The target is the L-lactate dehydrogenase complex protein LldG from Halopenitus.

Target sequence (possibly one domain of the protein): MSGRVTRFEQSATQGPTTVDRIHADEFDDALADVLEGPAVGAPLPFEGVSLPQDVTRNPTPRELRNARIGVTPVGPAVADLGSVVVRSGAEGAEQISLYPDTHVAVLAASDIQPTIADAITEIGARVASGLTSAVLATGPSGTGDMGSVVYGAHGPSSVHVIVLEDR

Starting minibinder: MSRRRRKDRRFMFLQMEFSPDDRRFEPEVRLHGFDPASFPELVEEITKALAKMALNIFPDLSPEEVRERLKVKFSLNREEIDIGR

Predicted complex (target, then binder):
């Protein structure tokens, strides 16, 4: 498992993505170190890990547009590319990952897959149980052409990944 | 103003939407900054995985019907990206 985390980190940081590898009991401090300005977030499904009260859940469209930081769970992730997947249905997680300037992606080490093919397979299993959309992103996309993927969104200009090594 | 790093900046965005009533599957993949020499292998790997997924989520379709309905759009973006708004 630690080998996949190291591989993921190497791949992700080839670009401007930053990675912080922690144990879950360090999460509050690790998040506080990167929060600045208005923050929105989707629920975090990891044991012992939750959003602090100053991160707005279920944001209004105005709160979403004004947010500097968007905190979401991600999974799966792709070790050989440094990619993360944001899935639909987590209280607006896709929008929360794409509208704010910085996406803070929270990732369990156990959700890191070796390849894009492995990650797509995992997504397919979730479709069978009701998943309706997913976005796989490698690197910040804030100035890239995202087409018509999300109305009005340009994607984040920076991505910070917090890897929970004990999850 | 953003500053371009010396390393090549990479960006990939793959969007997938699934509908119970829509037996079409047209994922969109946008690639930027990837080495063009790796593109054929990456496209093949992604397409094969998406085809396998489609067979599993559309079990009433034959492999030939899946090939007809799976349309993966790949777009290559070679322009430099300034990180600024």
């Amino acid at each position: 498992m630690s080998g996949r985390v190291t591989r993921f980190e190497q791949s992700a940081t080839q670009g401007p993505t930053t990675v912080d590898r922690i144990h879950a009991d360090e999460f509050d401090d690790a998040l506080a170190d990167v929060l600045e300005g208005p923050a929105v977030g989707a629920p975090l499904p990891f044991e012992g890990v939750s959003l602090p009260q100053d991160v707005t859940r279920n944001p209004t469209p105005r709160e979403l547009r004004n947010a500097r930081i968007g905190v979401t769970p991600v999974g799966p992730a792709v070790a050989d590319l440094g990619s993360v997947v944001v899935r639909s249905g987590a209280e607006g997680a896709e929008q929360i990952s794409l509208y704010p300037d910085t996406h803070v992606a929270v990732l369990a080490a156990s959700d890191i897959q070796p390849t894009i093919a492995d990650a797509i397979t995992e997504i397919g299993a979730r479709v069978a149980s009701g998943l309706t959309s997913a976005v796989l992103a490698t690197g910040p996309s804030g100035t890239g052409d995202m087409g018509s993927v999300v109305y009005g969104a340009h994607g984040p200009s920076s991505v910070h990944v917090i890897v929970l090594e004990d999850r | 103003m953003s500053r371009r790093r010396r390393k090549d900046r990479r960006f990939m965005f793959l969007q997938m939407e699934f509908s119970p009533d829509d037996r079409r599957f047209e994922p969109e993949v946008r690639l930027h900054g990837f080495d063009p020499a790796s593109f054929p292998e990456l496209v093949e790997e992604i397409t094969k995985a998406l085809a396998k997924m489609a067979l599993n989520i559309f079990p009433d379709l034959s492999p030939e019907e899946v090939r007809e309905r799976l349309k993966v759009k790949f777009s290559l973006n070679r322009e430099e990206i300034d990180i600024g708004r």

None of these binders was made or assayed, so every structure and every effect on binding is a prediction.

## Candidate 1

The replacements R10A and A49K are together predicted to be severely damaging, and no reliable complex emerges. In the starting design, binder loop residue Arg10 hydrogen-bonds to the backbone of target Ser11 and Leu81, which an alanine side chain cannot do. Ala49, in the binder's helix, rests against target Ala117 and Ile120, a nonpolar spot that probably suits a long, charged lysine poorly. Either change could be responsible.

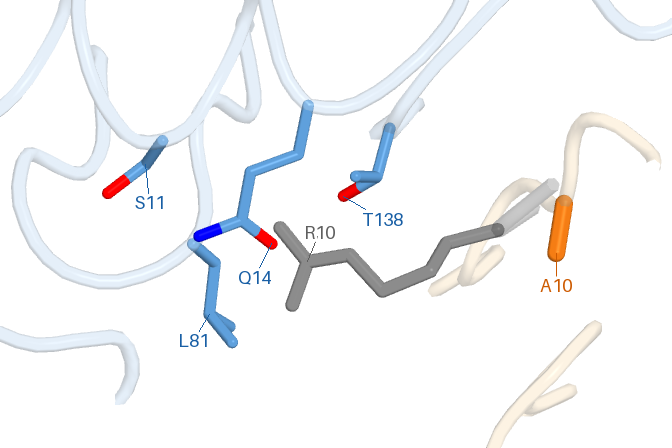
R10A overlaid on the earlier design's pose near target Ser11, Gln14 and Leu81, with the old side chain gray, the new one orange and target residues blue. Here and below, any dashes link polar atoms that lie close in one sampled model; the discussion ignores those that don't recur across predictions.

## Candidate 2

With K7S, L14Y, R30M and I46F, predicted affinity falls sharply and the binder's position becomes uncertain. Leu14, in the binder's first strand, pairs its backbone with target Leu136 and lies against that side chain, while helix residue Ile46 meets target Ile116. Aromatic rings may crowd both sites. Methionine also removes the charge of binder Arg30, a second-strand residue beside target Asp145 and Met146. Binder Lys7 has little contact to lose.

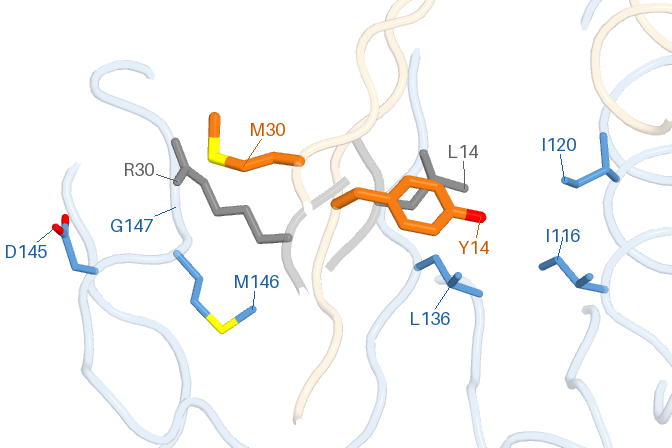
L14Y and R30M with target Ile116, Leu136, Asp145 and Met146.

## Candidate 3

Combining R9P, F13E, L14A and R85L is predicted to be deleterious. Binder Phe13, in the first strand, sits against target Leu98, Val135 and Met146, whereas glutamate only skims the surface. Placing a charge at this hydrophobic patch is the likeliest cost. Binder Ala14 still pairs with and touches target Leu136, and binder positions 9 and 85 have little or no contact either way. The binder shifts, gaining some contacts but losing others, including that of its Met16 with target Ile123.

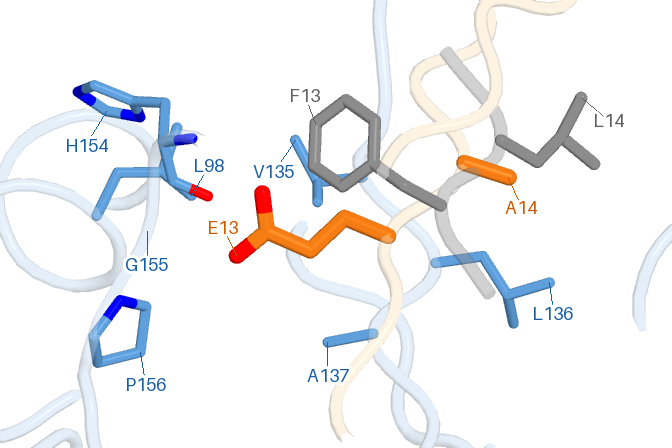
F13E and L14A with target Leu98, Val135, Leu136 and Pro156.

## Candidate 4

The pair L14M and Q15R, both in the first strand, is predicted to be beneficial. Binder Met14 keeps the backbone pairing and side-chain contact with target Leu136 and also reaches target Ile120, plausibly because its flexible chain extends further than leucine's. Binder Gln15 only grazes target Ala134, but the longer arginine lies against target Val150. Either new contact may account for the gain. This candidate becomes the current lead, and both replacements carry forward.

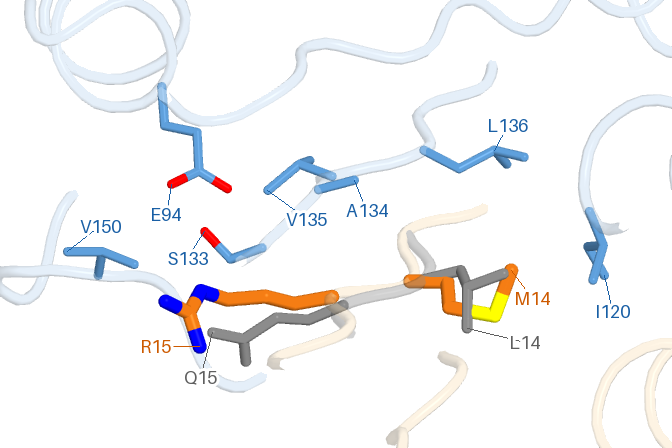
L14M and Q15R with target Glu94, Ile120, Leu136 and Val150.

## Candidate 5

When M1A, F18V, L50K and M53A are made together, predicted affinity decreases steeply, with no dependable binding mode. In the current lead, binder loop residue Phe18 covers target Ile123, Val127 and Leu131 through Ser133. From the binder's helix, Leu50 meets target Ile120, and Met53 meets target Ile120, Ile123 and Gly124. Shrinking two of these side chains and charging the third probably dismantles one continuous hydrophobic surface. Binder Met1 has no lasting contact.

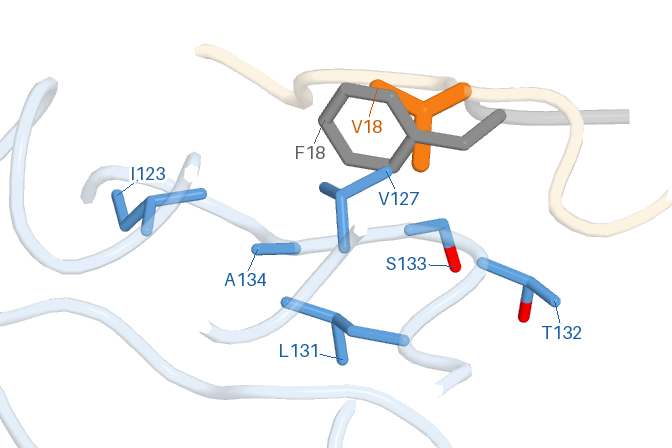
F18V with target Ile123, Val127, Leu131 and Thr132.

## Candidate 6

F11T with L50K is predicted to be strongly deleterious, and the binder cannot be placed reliably. Binder Phe11, in the first strand, only brushes target Thr138, Pro140, Asp145 and Met146, while binder Leu50 presses on target Ile120. L50K also appears in candidate 5, which suggests that a charge is unwelcome against this isoleucine, although losing the Phe11 ring may contribute.

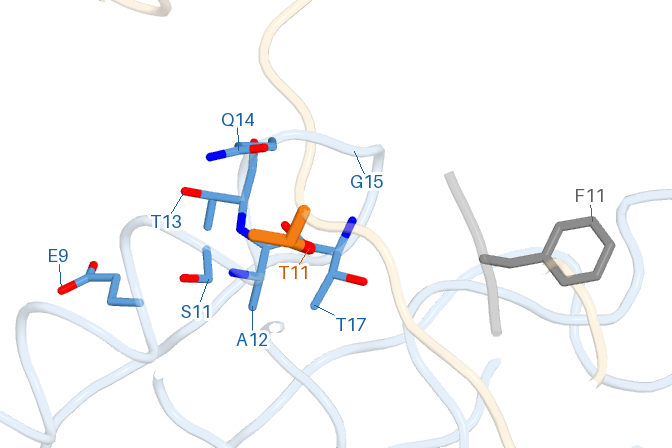
F11T overlaid on the earlier design's pose, with target Ser11, Thr13, Gln14 and Gly15.

## Candidate 7

On introducing R3W and R10P, predicted affinity falls. Binder Arg10 hydrogen-bonds to target Gln14 and to the backbone of target Ser11 and Leu81. Proline has no donor to offer and merely grazes target Thr138. The binder shifts, bringing its Phe11 against target Met146. Since binder position 3 stays clear of the target with either residue, the lost hydrogen bonds are the more plausible cause.

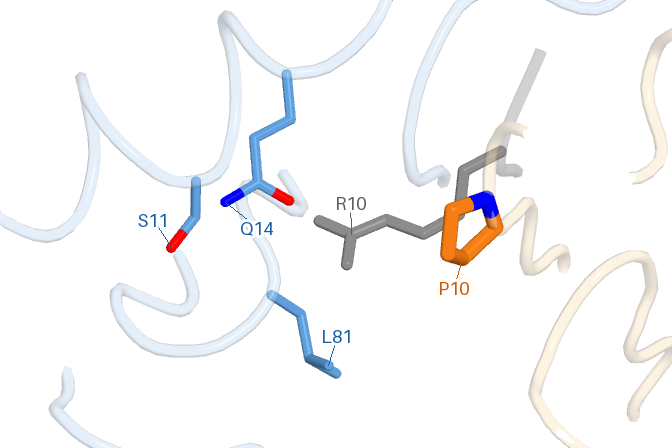
R10P with target Ser11, Gln14 and Leu81.

## Candidate 8

R3Y together with I57L is predicted to be neutral. Binder position 3 again makes no sustained contact. In the binder's helix, Leu57 meets target Val127 just as isoleucine does, so this site appears to accept either aliphatic shape. The current lead is unchanged.

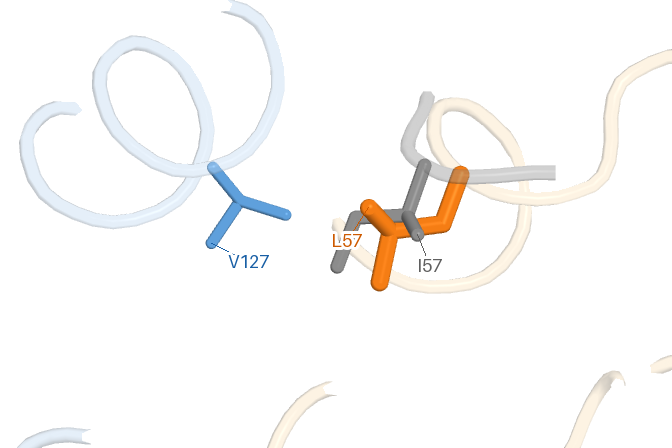
I57L with target Val127.

## Candidate 9

The set R9Q, M12I, E45Q and N77V is predicted to be damaging. Binder Gln9 gains a loop contact with target Pro16. In the binder's first strand, Ile12 keeps the backbone pairing with target Thr138, but its side chain meets target Leu136 instead of Ile116. Binder Gln45, in the helix, stays against target Ile116, and binder Val77 loses a faint contact with target Asp145. These modest exchanges do not clearly explain the decline.

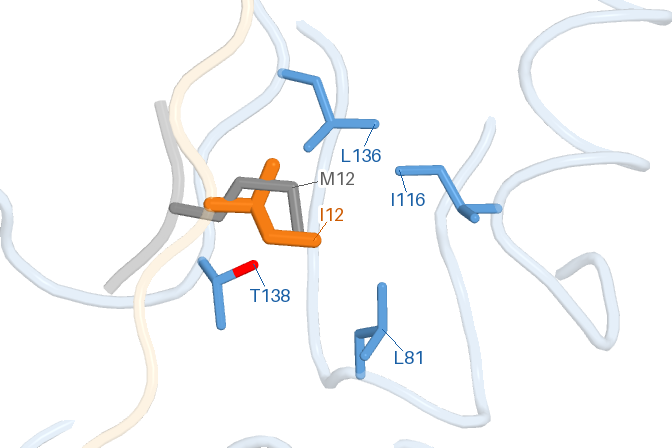
M12I with target Ile116, Leu136 and Thr138.

## Candidate 10

For M1N, R10P, F13Q and E28V, predicted affinity decreases. Binder Pro10 again forfeits the arginine's hydrogen bonds. Binder Gln13 retains target Met146 but not Leu98 or Val135, suggesting that even an uncharged polar residue covers this patch poorly. Binder positions 1 and 28 have little or no contact to give up. As the binder shifts, it picks up contacts with target Gln14 and Ile120, but its Met16 and Phe18 lose target Ala134 and Leu131, respectively.

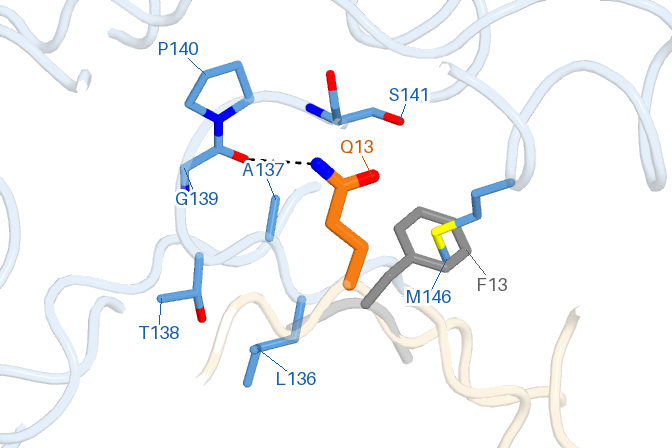
F13Q with target Leu136, Ala137, Thr138 and Met146.

## Candidate 11

Pairing F11G with E45L is predicted to be deleterious. Binder Gly11 has no side chain to offer target Pro140, Asp145 and Met146, and its flexibility may loosen the strand. Binder Leu45, though more hydrophobic than glutamate, makes only slight contact with target Ile116. A new contact between binder Phe13 and target Thr143 apparently does not compensate.

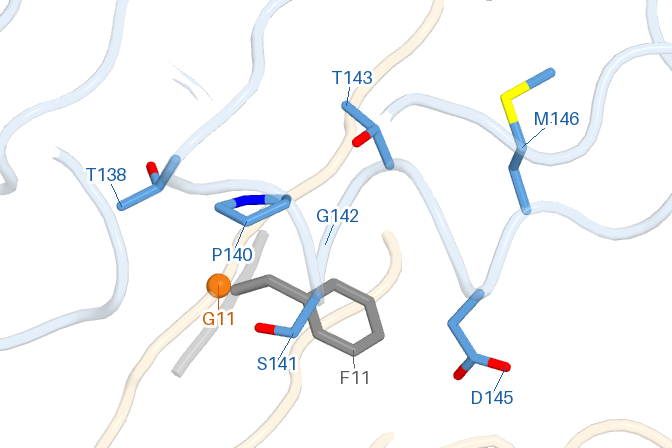
F11G with target Thr138, Pro140, Asp145 and Met146.

## Candidate 12

M12V, F13R, E45D and A49L are jointly predicted to be highly damaging, leaving no trustworthy complex. Arginine puts a charge where binder Phe13 meets target Leu98, Val135 and Met146, as glutamate does in candidate 3. Binder Met12 and Glu45, which both reach target Ile116, are shortened. Leucine may also be too bulky where binder Ala49 faces target Ala117 and Ile120. The individual effects cannot be separated.

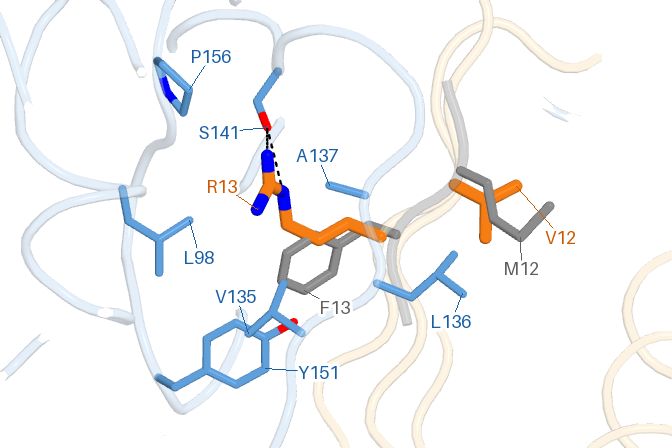
F13R and M12V with target Leu98, Val135, Leu136 and Tyr151.

## Candidate 13

With R9Y, M12L, F39A and S75F, predicted affinity rises. Binder Arg9 has no stable partner, whereas tyrosine lies against target Gln14, Gly15, Pro16, Gly139 and Pro140 and hydrogen-bonds to the Pro140 backbone. Proline- and glycine-rich loops offer a good surface for a flat ring. Nearby, binder Arg10 gains a backbone hydrogen bond involving target Gln14, and binder Phe11 settles against target Pro140. Binder Leu42 also meets target Leu81.

Binder Leu12 trades target Ile116 for Leu136, as isoleucine does in candidate 9, and binder positions 39 and 75 remain outside the interface. Tyr9 is therefore the likeliest source of the gain, though it is not tested alone. All four replacements carry forward in the new current lead.

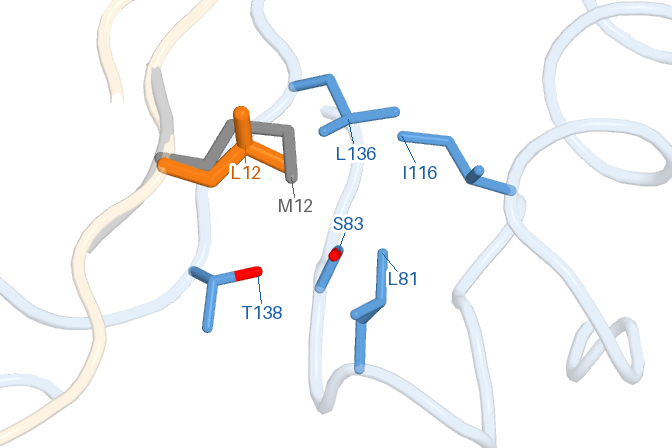
M12L with target Leu81, Ile116, Leu136 and Thr138.

## Candidate 14

After F13L, M16Q, F18Y and R30F, predicted affinity falls by a wide margin. Binder Leu13 makes only glancing contacts, so hydrophobicity without the ring may be insufficient. Binder Gln16 loses methionine's contacts with target Ile123 and Ala134, including the backbone pairing. Binder Tyr18 keeps only target Val127, and binder Phe30 loses arginine's contact and hydrogen bond with target Met146. The whole binder shifts, also breaking hydrogen bonds from its Tyr9 and Arg10.

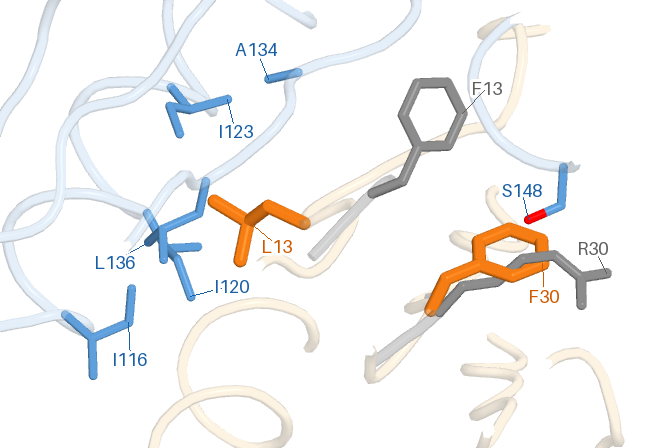
F13L and R30F, with the old binder overlaid on the new pose, near target Ile116, Ile120, Ala134 and Leu136.

## Candidate 15

The helix replacements L42Y and M53L are predicted to be deleterious. Binder Tyr42 preserves the contact with target Leu81. Binder Leu53 still meets target Ile120 and Gly124 but misses Ile123, perhaps because it lacks methionine's reach. Despite a few new contacts elsewhere, binder Tyr9 and Arg10 lose interactions with target Gln14 and Ser11, so the cost may not be purely local.

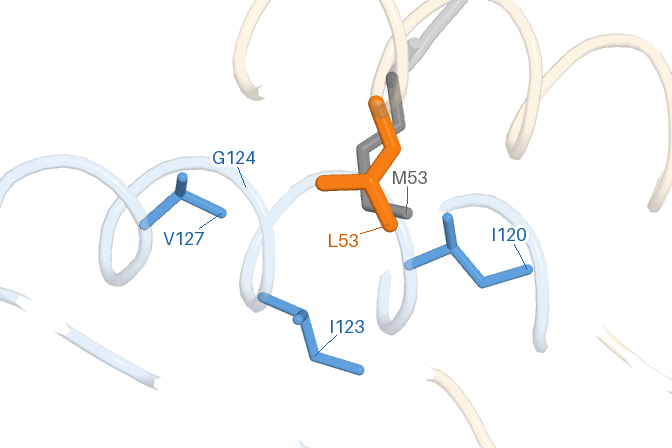
M53L with target Ile120, Ile123, Gly124 and Val127.

## Candidate 16

Under F18Y and E45V, predicted affinity decreases. Binder Tyr18 keeps the backbone pairing with target Thr132 but loses phenylalanine's side-chain contacts, suggesting, as in candidate 14, that the added hydroxyl fits poorly. The shorter binder Val45 scarcely reaches target Ile116 and Ala117. Binder Tyr9 gains a hydrogen bond to target Thr143 but lets go of target Gln14 and Pro140.

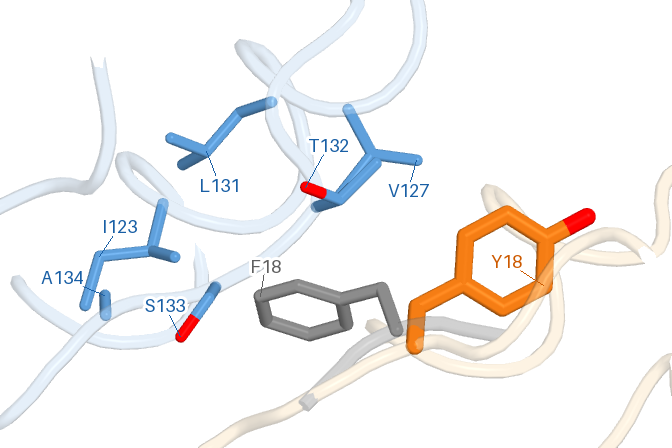
F18Y with target Ile123, Val127, Leu131 and Thr132.

## What the predictions favor

Candidate 13 is the best design overall. It carries R9Y, M12L, L14M, Q15R, F39A and S75F, its interface is modelled with confidence, and its predicted affinity is far above that of the starting design.

Final sequence: MSRRRRKDYRFLFMRMEFSPDDRRFEPEVRLHGFDPASAPELVEEITKALAKMALNIFPDLSPEEVRERLKVKFFLNREEIDIGR

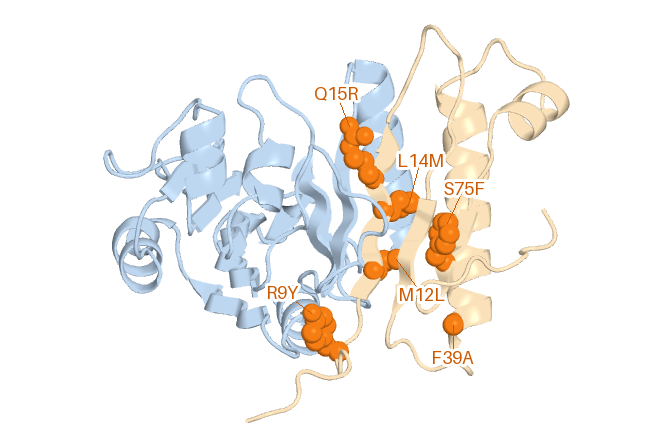
The final complex, with the target pale blue, the binder pale orange and side chains that differ from the start as orange spheres.

Because every candidate combines replacements, preferences at single positions are inferences. The predictions favor a binder strand whose positions 12, 14, 16 and 18 pair with the backbone of target Thr138, Leu136, Ala134 and Thr132. Leucine at 12 and methionine at 14 and 16 supply nonpolar contacts along it. Phenylalanine is preferred at binder position 13, against target Leu98, Val135 and Met146, and at 18, against target Ile123, Val127 and Leu131. The binder's helix covers the target surface from Ile116 to Val127 with Glu45, Ile46, a small Ala49, Leu50, a long Met53, and isoleucine or leucine at 57.

Around this core, the models favor binder Tyr9 and Phe11 against target Pro140, and binder Arg10 hydrogen-bonded to target Ser11 and Gln14. In the final complex, binder Arg15 forms a salt bridge with target Glu94 and a hydrogen bond with target Tyr151. Binder Arg30 bonds to the backbone of target Met146, and binder Lys7 and Arg78 form salt bridges with target Asp145.

The predictions argue against charge at binder positions 13, 49 and 50, polar residues at 13 and 16, tyrosine at 18, and smaller side chains at 11, 13, 18 and 53. They also disfavor giving up Arg10, Arg30 or Glu45, since every candidate that does so has lower predicted affinity.